# Fitting a minibinder to a transposase, mutation by mutation

The surface covered by this binder was a stretch of β-strands and neighboring loops, where valines, isoleucines and leucines lay among histidines and exposed backbone. It belonged to a transposase family protein from Lactobacillaceae, possibly a single domain of it. The binder was a helical miniprotein of 74 residues.

Target sequence: MSVLGIPDHNIKVAFVRHEYRGNGVRRRQYHVIDAELTYRLTRCPLCGFEALHPNGFYTAHVRVLNGVEMPTVIDLHKQRWRCHNCYHTVSAKTPLVQPNHTIAAHMTERIMKLAHERLPVKTITRIIGISASSVQRIIDQNLKLR

Starting binder: QSERYREYARLALVILAAFAGGDPDKALEDVLKAIGKGFTKESYEEAKKALKKVENKEAANFAIQILEVVWKQQ

Folding the sequences together gives this model.
Amino acid sequence: MSVLGIPDHNIKVAFVRHEYRGNGVRRRQYHVIDAELTYRLTRCPLCGFEALHPNGFYTAHVRVLNGVEMPTVIDLHKQRWRCHNCYHTVSAKTPLVQPNHTIAAHMTERIMKLAHERLPVKTITRIIGISASSVQRIIDQNLKLR
Amino acid sequence: QSERYREYARLALVILAAFAGGDPDKALEDVLKAIGKGFTKESYEEAKKALKKVENKEAANFAIQILEVVWKQQ
């Protein structure tokens, strides 16, 4: 049932703090959750050789739902590995967020549910706590409204 | 200072609800009751115990980690 229930016991929270982020009028206080994602990985997913070695971390800034006015971001430090056979770099994966996305998957699901209920984008923006353009982009990219 | 603990405890609870996808009504009520008792070792341990009863164990584990960090940061 890990697809359903264990999105990531490999994530360890290090600390939580408030921090101002953003520019100009969008500068506001955030709950920042500092967390690390790592696990044992030795077989390269590209070439199949047991040649992966730890190769630093990459920080993803992942927006998550929280239901409060102050937005929440996880600064997720994702373990990287380098294959010494094919030289491909691999980043740790988590169901919390798709690769190269800054919005947690559950936020996308919540936005699409609200959109299916025909709530206006302005209302969805207020509930979710991200910009109206981001909400509209997510709806357009995940269009199953009809 | 105890206001900060309450705020982070509420954050952990909201994150749990966001990840759960279901309705953890009873366990959620127990967490809220524990948090409402104030900033004590007893209420913190009670909140963690209530979170362990939540069906979505991954969301509960993440929320517990947040509470643990907040407790240590006091």

All structures and mutation effects here were computed, not measured.

At the start, the binder's helix 1 lay against target residues including His18, His31 and Thr72, while helix 4 followed the target's strand from Ile11 to Val16. Each candidate was made from the best design so far, called the template, and compared with it. Mutations always refer to the binder.

## 1. V69F and Q73Y

Predicted affinity decreased following V69F and Q73Y. In the template's helix 4, Val69 rested on target Val13, Ala14 and Phe15, while Gln73 hydrogen-bonded to the backbone of target Val16. The candidate could not be placed confidently; two aromatic rings may have been too bulky for this strand.

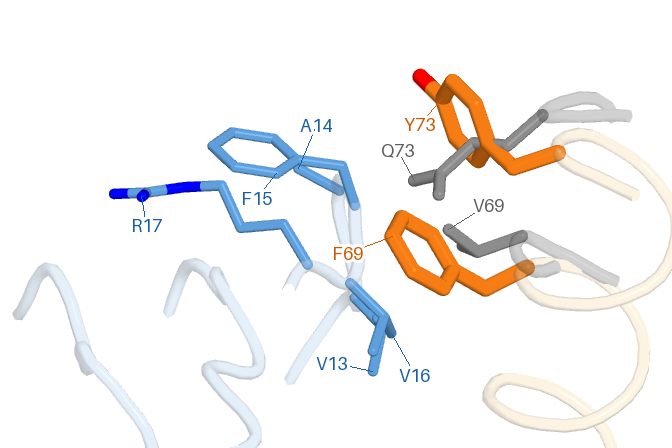
V69F and Q73Y laid onto the template's pose near target Val13 to Arg17, with old side chains gray, new ones orange and target residues blue. Each close-up shows one of several predicted models, with close polar atoms joined by dashes; the text follows the consensus of the predictions, so the two can differ.

## 2. F19N and F62I

With F19N and F62I, the binder was predicted to bind about as tightly as the template, which stayed. In a shifted pose, position 19 on helix 1 left target Leu96. Position 62 on helix 4 picked it up, keeping target Ile11 but losing Val13 and Ile74. The rearrangement perhaps compensated for the missing rings.

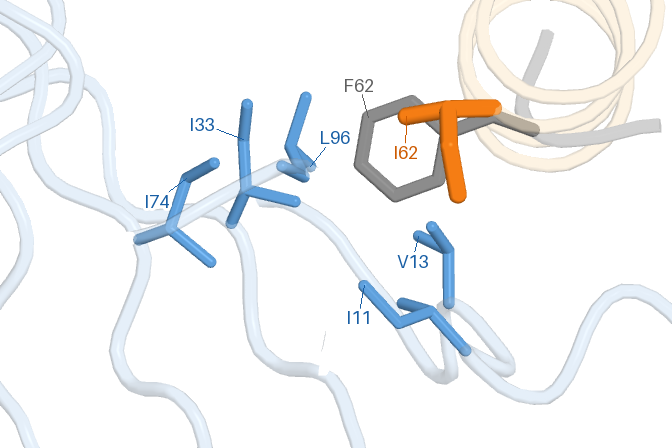
F62I among target Ile11, Val13, Ile74 and Leu96.

## 3. L11M and Q73F

L11M and Q73F meant a loss for predicted complex formation. Binder Leu11 had nestled against target His31 and Thr72, and Gln73 had made a hydrogen bond that a phenylalanine side chain cannot supply. No reliable pose emerged, and neither mutation could be blamed alone.

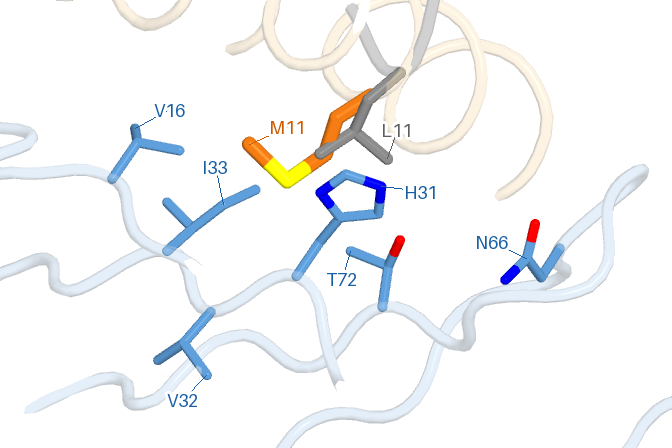
L11M near target His31 and Thr72.

## 4. F19M and Q65R

The F19M and Q65R candidate underperformed the template in modelled binding. Binder Phe19 had touched target Leu96, and Gln65 had hydrogen-bonded to the target backbone at Ile11 and Val13. Glutamine's side chain both donates and accepts hydrogen bonds, whereas arginine's only donates. That may have mattered, though the new pose was too uncertain to tell.

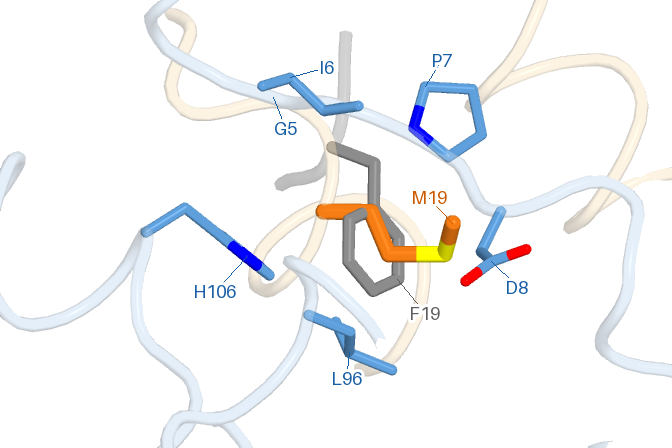
F19M near target Pro7, Leu96 and His106.

## 5. V14D and A18T

In predicted binding, V14D and A18T made the binder superior, and it became the template. On helix 1, Asp14 kept valine's contact with target Asn66, a plausible partner for a polar group. Ala18 had only grazed target Leu65 and His106, while the larger Thr18 reached Val64. Either change could have helped.

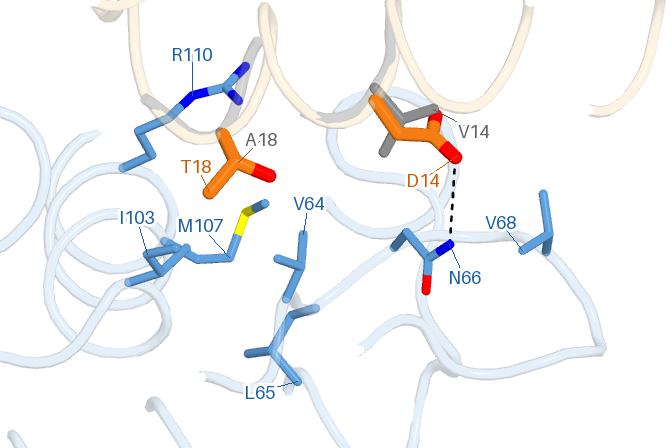
A18T and V14D near target Val64, Leu65 and Asn66, with the old binder laid onto the new pose.

## 6. E7N, E58D, N61Y and V69S

Computed affinity fell sharply following E7N, E58D, N61Y and V69S, leaving no trustworthy pose. Binder Glu7 had hydrogen-bonded to target His18 and His31, and binder Asn61 to target His9 and the Asp8 backbone. The mutations put those bonds at risk, kept a negative charge at position 58, which had been near target Asp8, and removed Val69's hydrophobic surface.

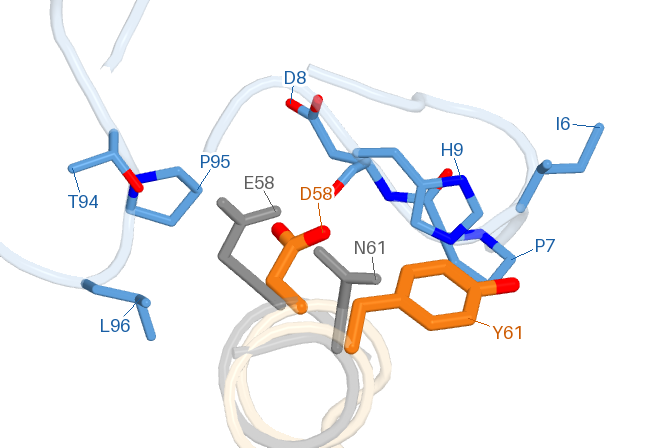
E58D and N61Y laid onto the template's pose near target Asp8, His9 and Pro95.

## 7. A17K

With A17K, the binder was expected to hold the target much as the template did, so the change was dropped. Ala17 on helix 1 had no consistent partner, and lysine merely brushed target Leu65, apparently too little to matter.

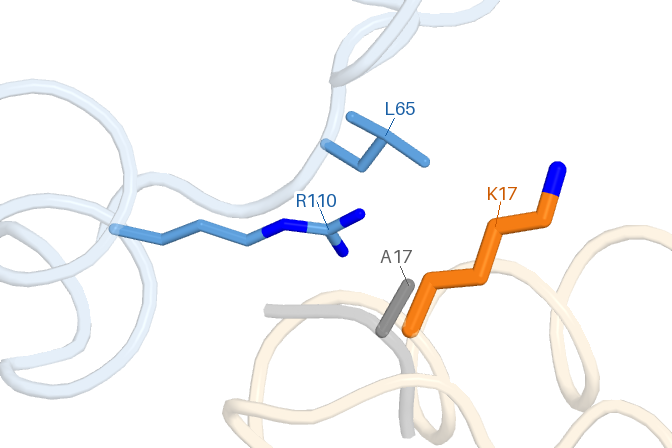
A17K beside target Leu65 and Arg110.

## 8. Q65D and Q73N

The consequence of Q65D and Q73N was a large loss in predicted complex formation. In this template, Gln65 lay on target Val13 and Gln73 bonded to the backbone of target Val16. The shorter replacements may have failed to reach the strand, but no dependable pose was available to check.

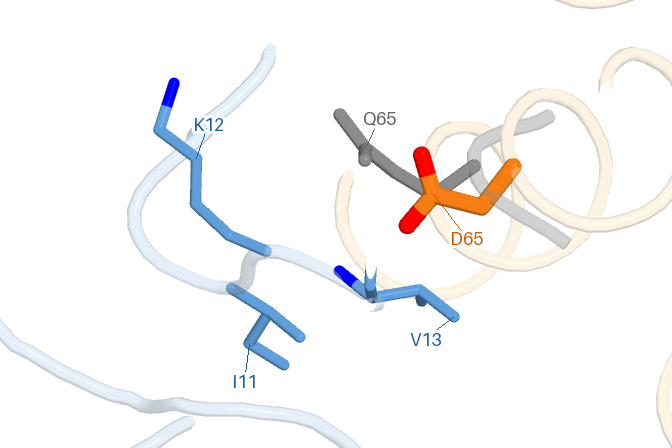
Q65D laid onto the template's pose beside target Ile11, Lys12 and Val13.

## 9. Q73R

The Q73R candidate's predicted binding fell short of the template's. Arginine preserved the hydrogen bond to the backbone of target Val16, but binder Val70 lost its contact with that residue. Keeping the bond was seemingly not enough, and glutamine may have suited the surrounding packing better.

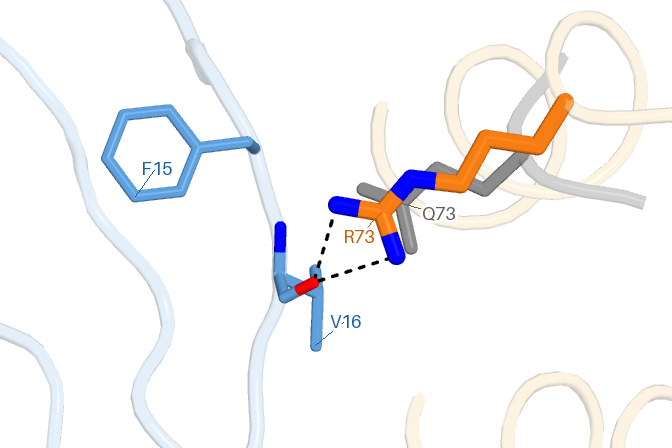
Q73R beside target Phe15 and Val16.

## 10. K37R

In terms of modelled binding, K37R improved on the template and was carried forward. Neither lysine nor arginine at this helix 2 position made lasting contact with the target. The pose shifted, bringing binder Phe19, Glu58 and Phe62 against target Gly5, Ile6 and Pro7, while contacts with target Val64 were lost. The contacts offered no direct explanation for the gain.

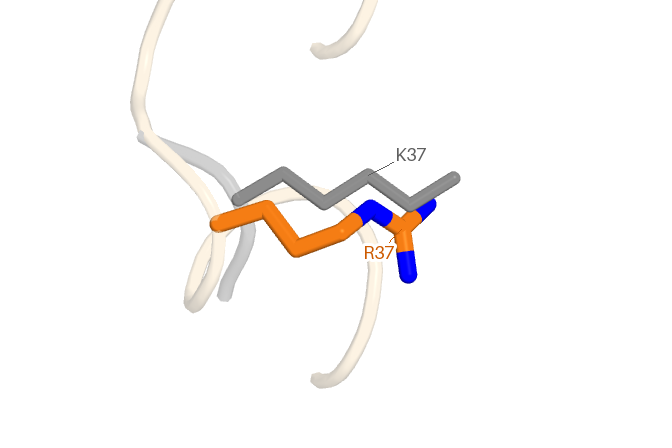
K37R with the old binder laid onto the new pose and no target residue close enough to draw.

## 11. E7R, D14E, N56S and F62I

Predicted affinity dropped steeply after E7R, D14E, N56S and F62I. Binder Arg7 lost glutamate's hydrogen bond to target His31, and Ile62 met target Ile11 in place of Pro7, Val13 and Ile74. Binder Glu14 gained contact with target Asn66 and a bond to the Gly67 backbone, while loop position 56 stayed peripheral. F62I had been tolerated in candidate 2, making position 7 a plausible, unproven cause.

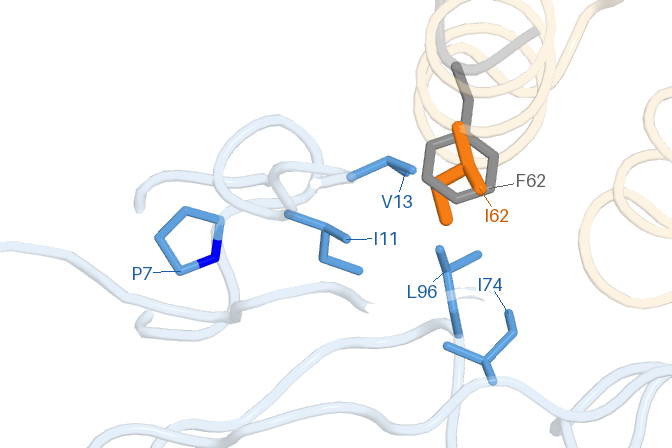
F62I among target Pro7, Ile11, Val13 and Ile74.

## 12. A17R, E58A, N61D and F62L

With A17R, E58A, N61D and F62L, the binder was predicted to bind more tightly, and all four entered the template. The pose moved again. Binder Ala58 settled against target Pro7, His9 and Leu96, and position 61, previously unengaged, hydrogen-bonded to His9. Binder Leu62 made lighter contacts than phenylalanine had, and Arg17 only skimmed target His106. Smaller side chains may have let helix 4 fit the His9 loop better.

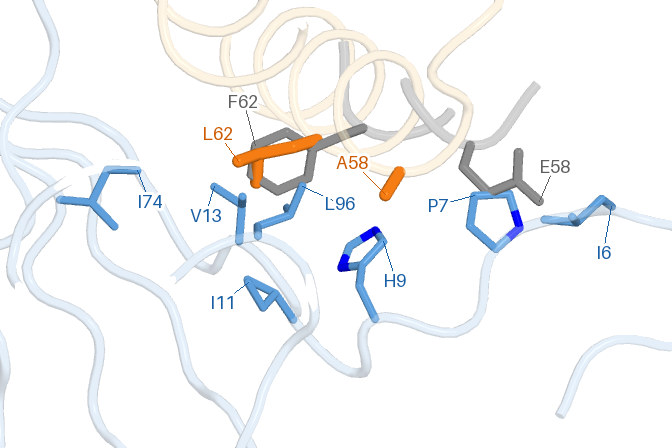
F62L and E58A near target Pro7, His9, Ile74 and Leu96.

## 13. E7N and F19H

E7N and F19H brought a large loss in computed complex formation, with no convincing pose. By now, binder Phe19 sat among target Val62, Ile74, Leu96 and Ala104, a greasy patch probably ill suited to polar histidine. Binder Glu7's hydrogen bonds to target His18 and His31 were also at stake.

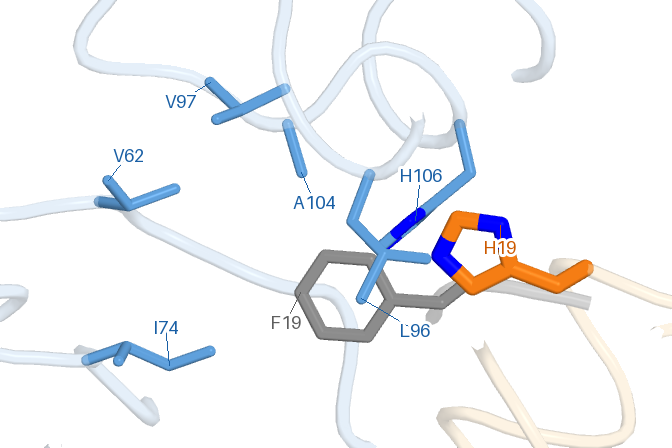
F19H among target Val62, Ile74, Leu96 and Ala104.

## 14. I15V and V70L

The I15V and V70L candidate outperformed the template in predicted binding and replaced it. On helix 1, Val15 largely withdrew from isoleucine's contacts with target Ile33, Val64 and Ile74. On helix 4, Leu70 reached target Val16, which the template's valine had not steadily touched. Redistributing hydrophobic bulk may have seated the helices better.

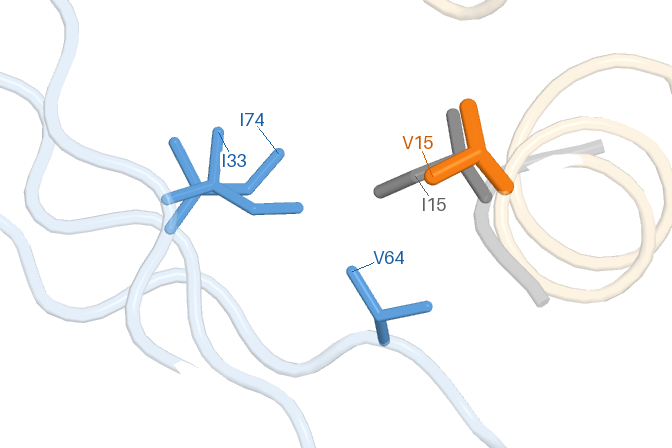
I15V beside target Ile33, Val64 and Ile74.

## 15. T18W and L62F

For predicted binding, T18W and L62F left the binder far inferior to the template. Trp18 added packing against target Leu65, Thr72 and His106, and Phe62 pressed on target Ile11, Val13 and Ile74. However, binder Phe19 lost target Val62, and binder Ala58 lost target His9 and Leu96. Earlier templates had accommodated Phe62, so the tryptophan, or the combined bulk, may have displaced those contacts.

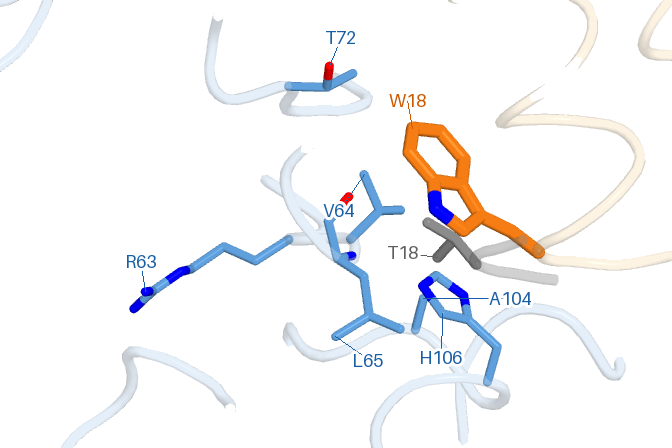
T18W near target Val64, Leu65, Thr72 and His106.

## 16. T18S and A34R

Modelled affinity was roughly maintained following T18S and A34R, and the template stood. Like threonine, Ser18 touched target Val64 and hydrogen-bonded to the Leu65 backbone, suggesting that the methyl group was dispensable. Position 34 on helix 2 remained without a steady target partner.

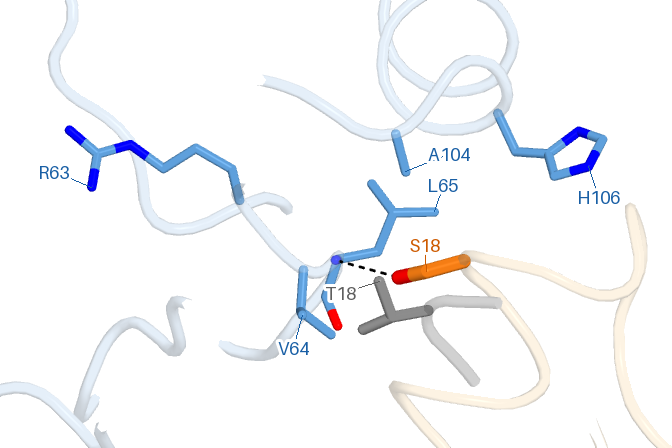
T18S beside target Val64 and Leu65.

## 17. L11N

With L11N, the binder was predicted to bind more loosely. Leucine had packed against target His31 and Thr72; asparagine hydrogen-bonded to both but packed only against His31. The new bonds probably did not repay the cost of losing hydrophobic contact and stripping water from an amide.

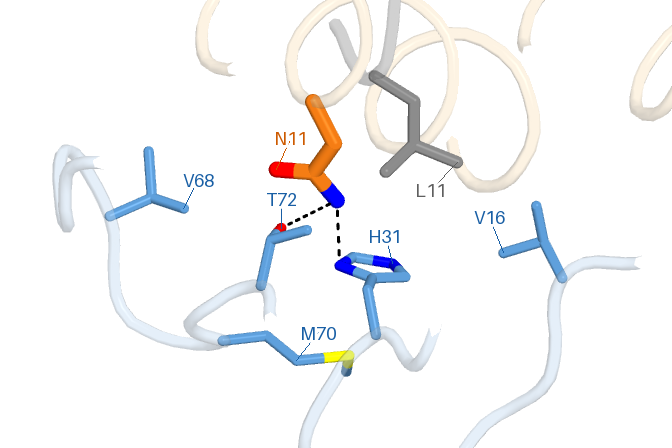
L11N beside target His31 and Thr72.

## 18. E7Q, R17Y, F19H and D61R

E7Q, R17Y, F19H and D61R produced a large loss in predicted complex formation. Binder Tyr17 gained contacts with target Leu65 and Arg110, but Gln7 nearly let go of target His31. Binder His19 kept only Leu96 of the target's hydrophobic patch, though its backbone bonded to His106, and Arg61 lost the hydrogen bond to target His9. Any of these losses could have contributed.

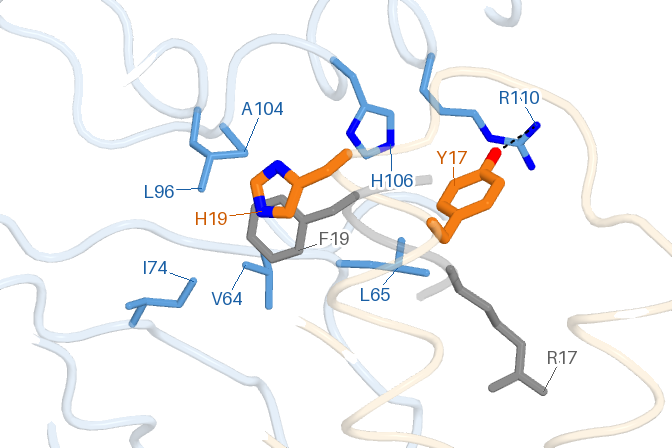
F19H and R17Y near target Leu65, Leu96, His106 and Arg110.

## The final design

Candidate 14 was the best overall, with a confidently modelled interface and far better predicted binding than the start. It carried V14D, I15V, A17R, A18T, K37R, E58A, N61D, F62L and V70L.

Final binder: QSERYREYARLALDVLRTFAGGDPDKALEDVLKAIGRGFTKESYEEAKKALKKVENKAAADLAIQILEVLWKQQ

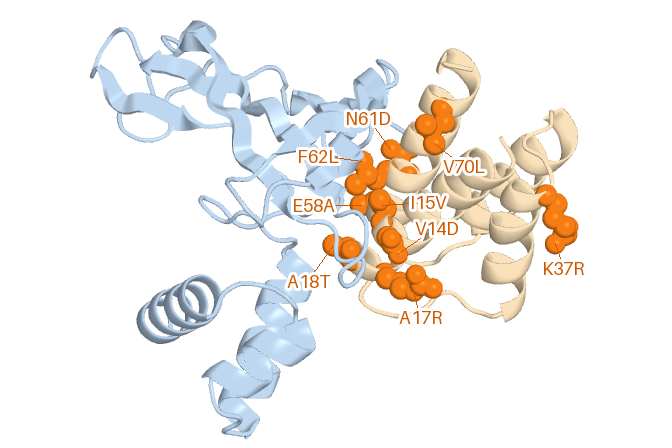
The final complex, with the target pale blue, the binder pale orange and side chains that differ from the start as orange spheres.

## What this target wanted from a binder

Along the target's Ile11 to Val16 strand, the predictions favored glutamines at binder positions 65 and 73 for backbone hydrogen bonds, with aliphatic Ile66, Val69 and Leu70 between them. Every candidate that replaced Gln65, Val69 or Gln73 fared worse, although only Gln73 was changed alone. Near the target's His9 loop, the favored binder combination was a small Ala58, a hydrogen-bonding Asp61 and a modestly sized Leu62.

On helix 1, the predictions favored Glu7 beside target His31, hydrophobic Leu11 against target His31 and Thr72, and Phe19 in the target's Val62, Ile74, Leu96 and Ala104 patch. A small hydroxyl side chain at position 18 suited target Val64 and the Leu65 backbone, with binder Asp14 nearby on target Asn66. Binder Arg37 helped for reasons the contacts left unclear.

The predictions disfavored asparagine at binder position 11 and arginine at 73. More tentatively, since these mutations came in groups, they argued against replacing Glu7, placing histidine at 19 or crowding position 18 with tryptophan. Extra hydrogen bonds and bigger side chains were no guarantee of better predicted binding when existing packing was lost.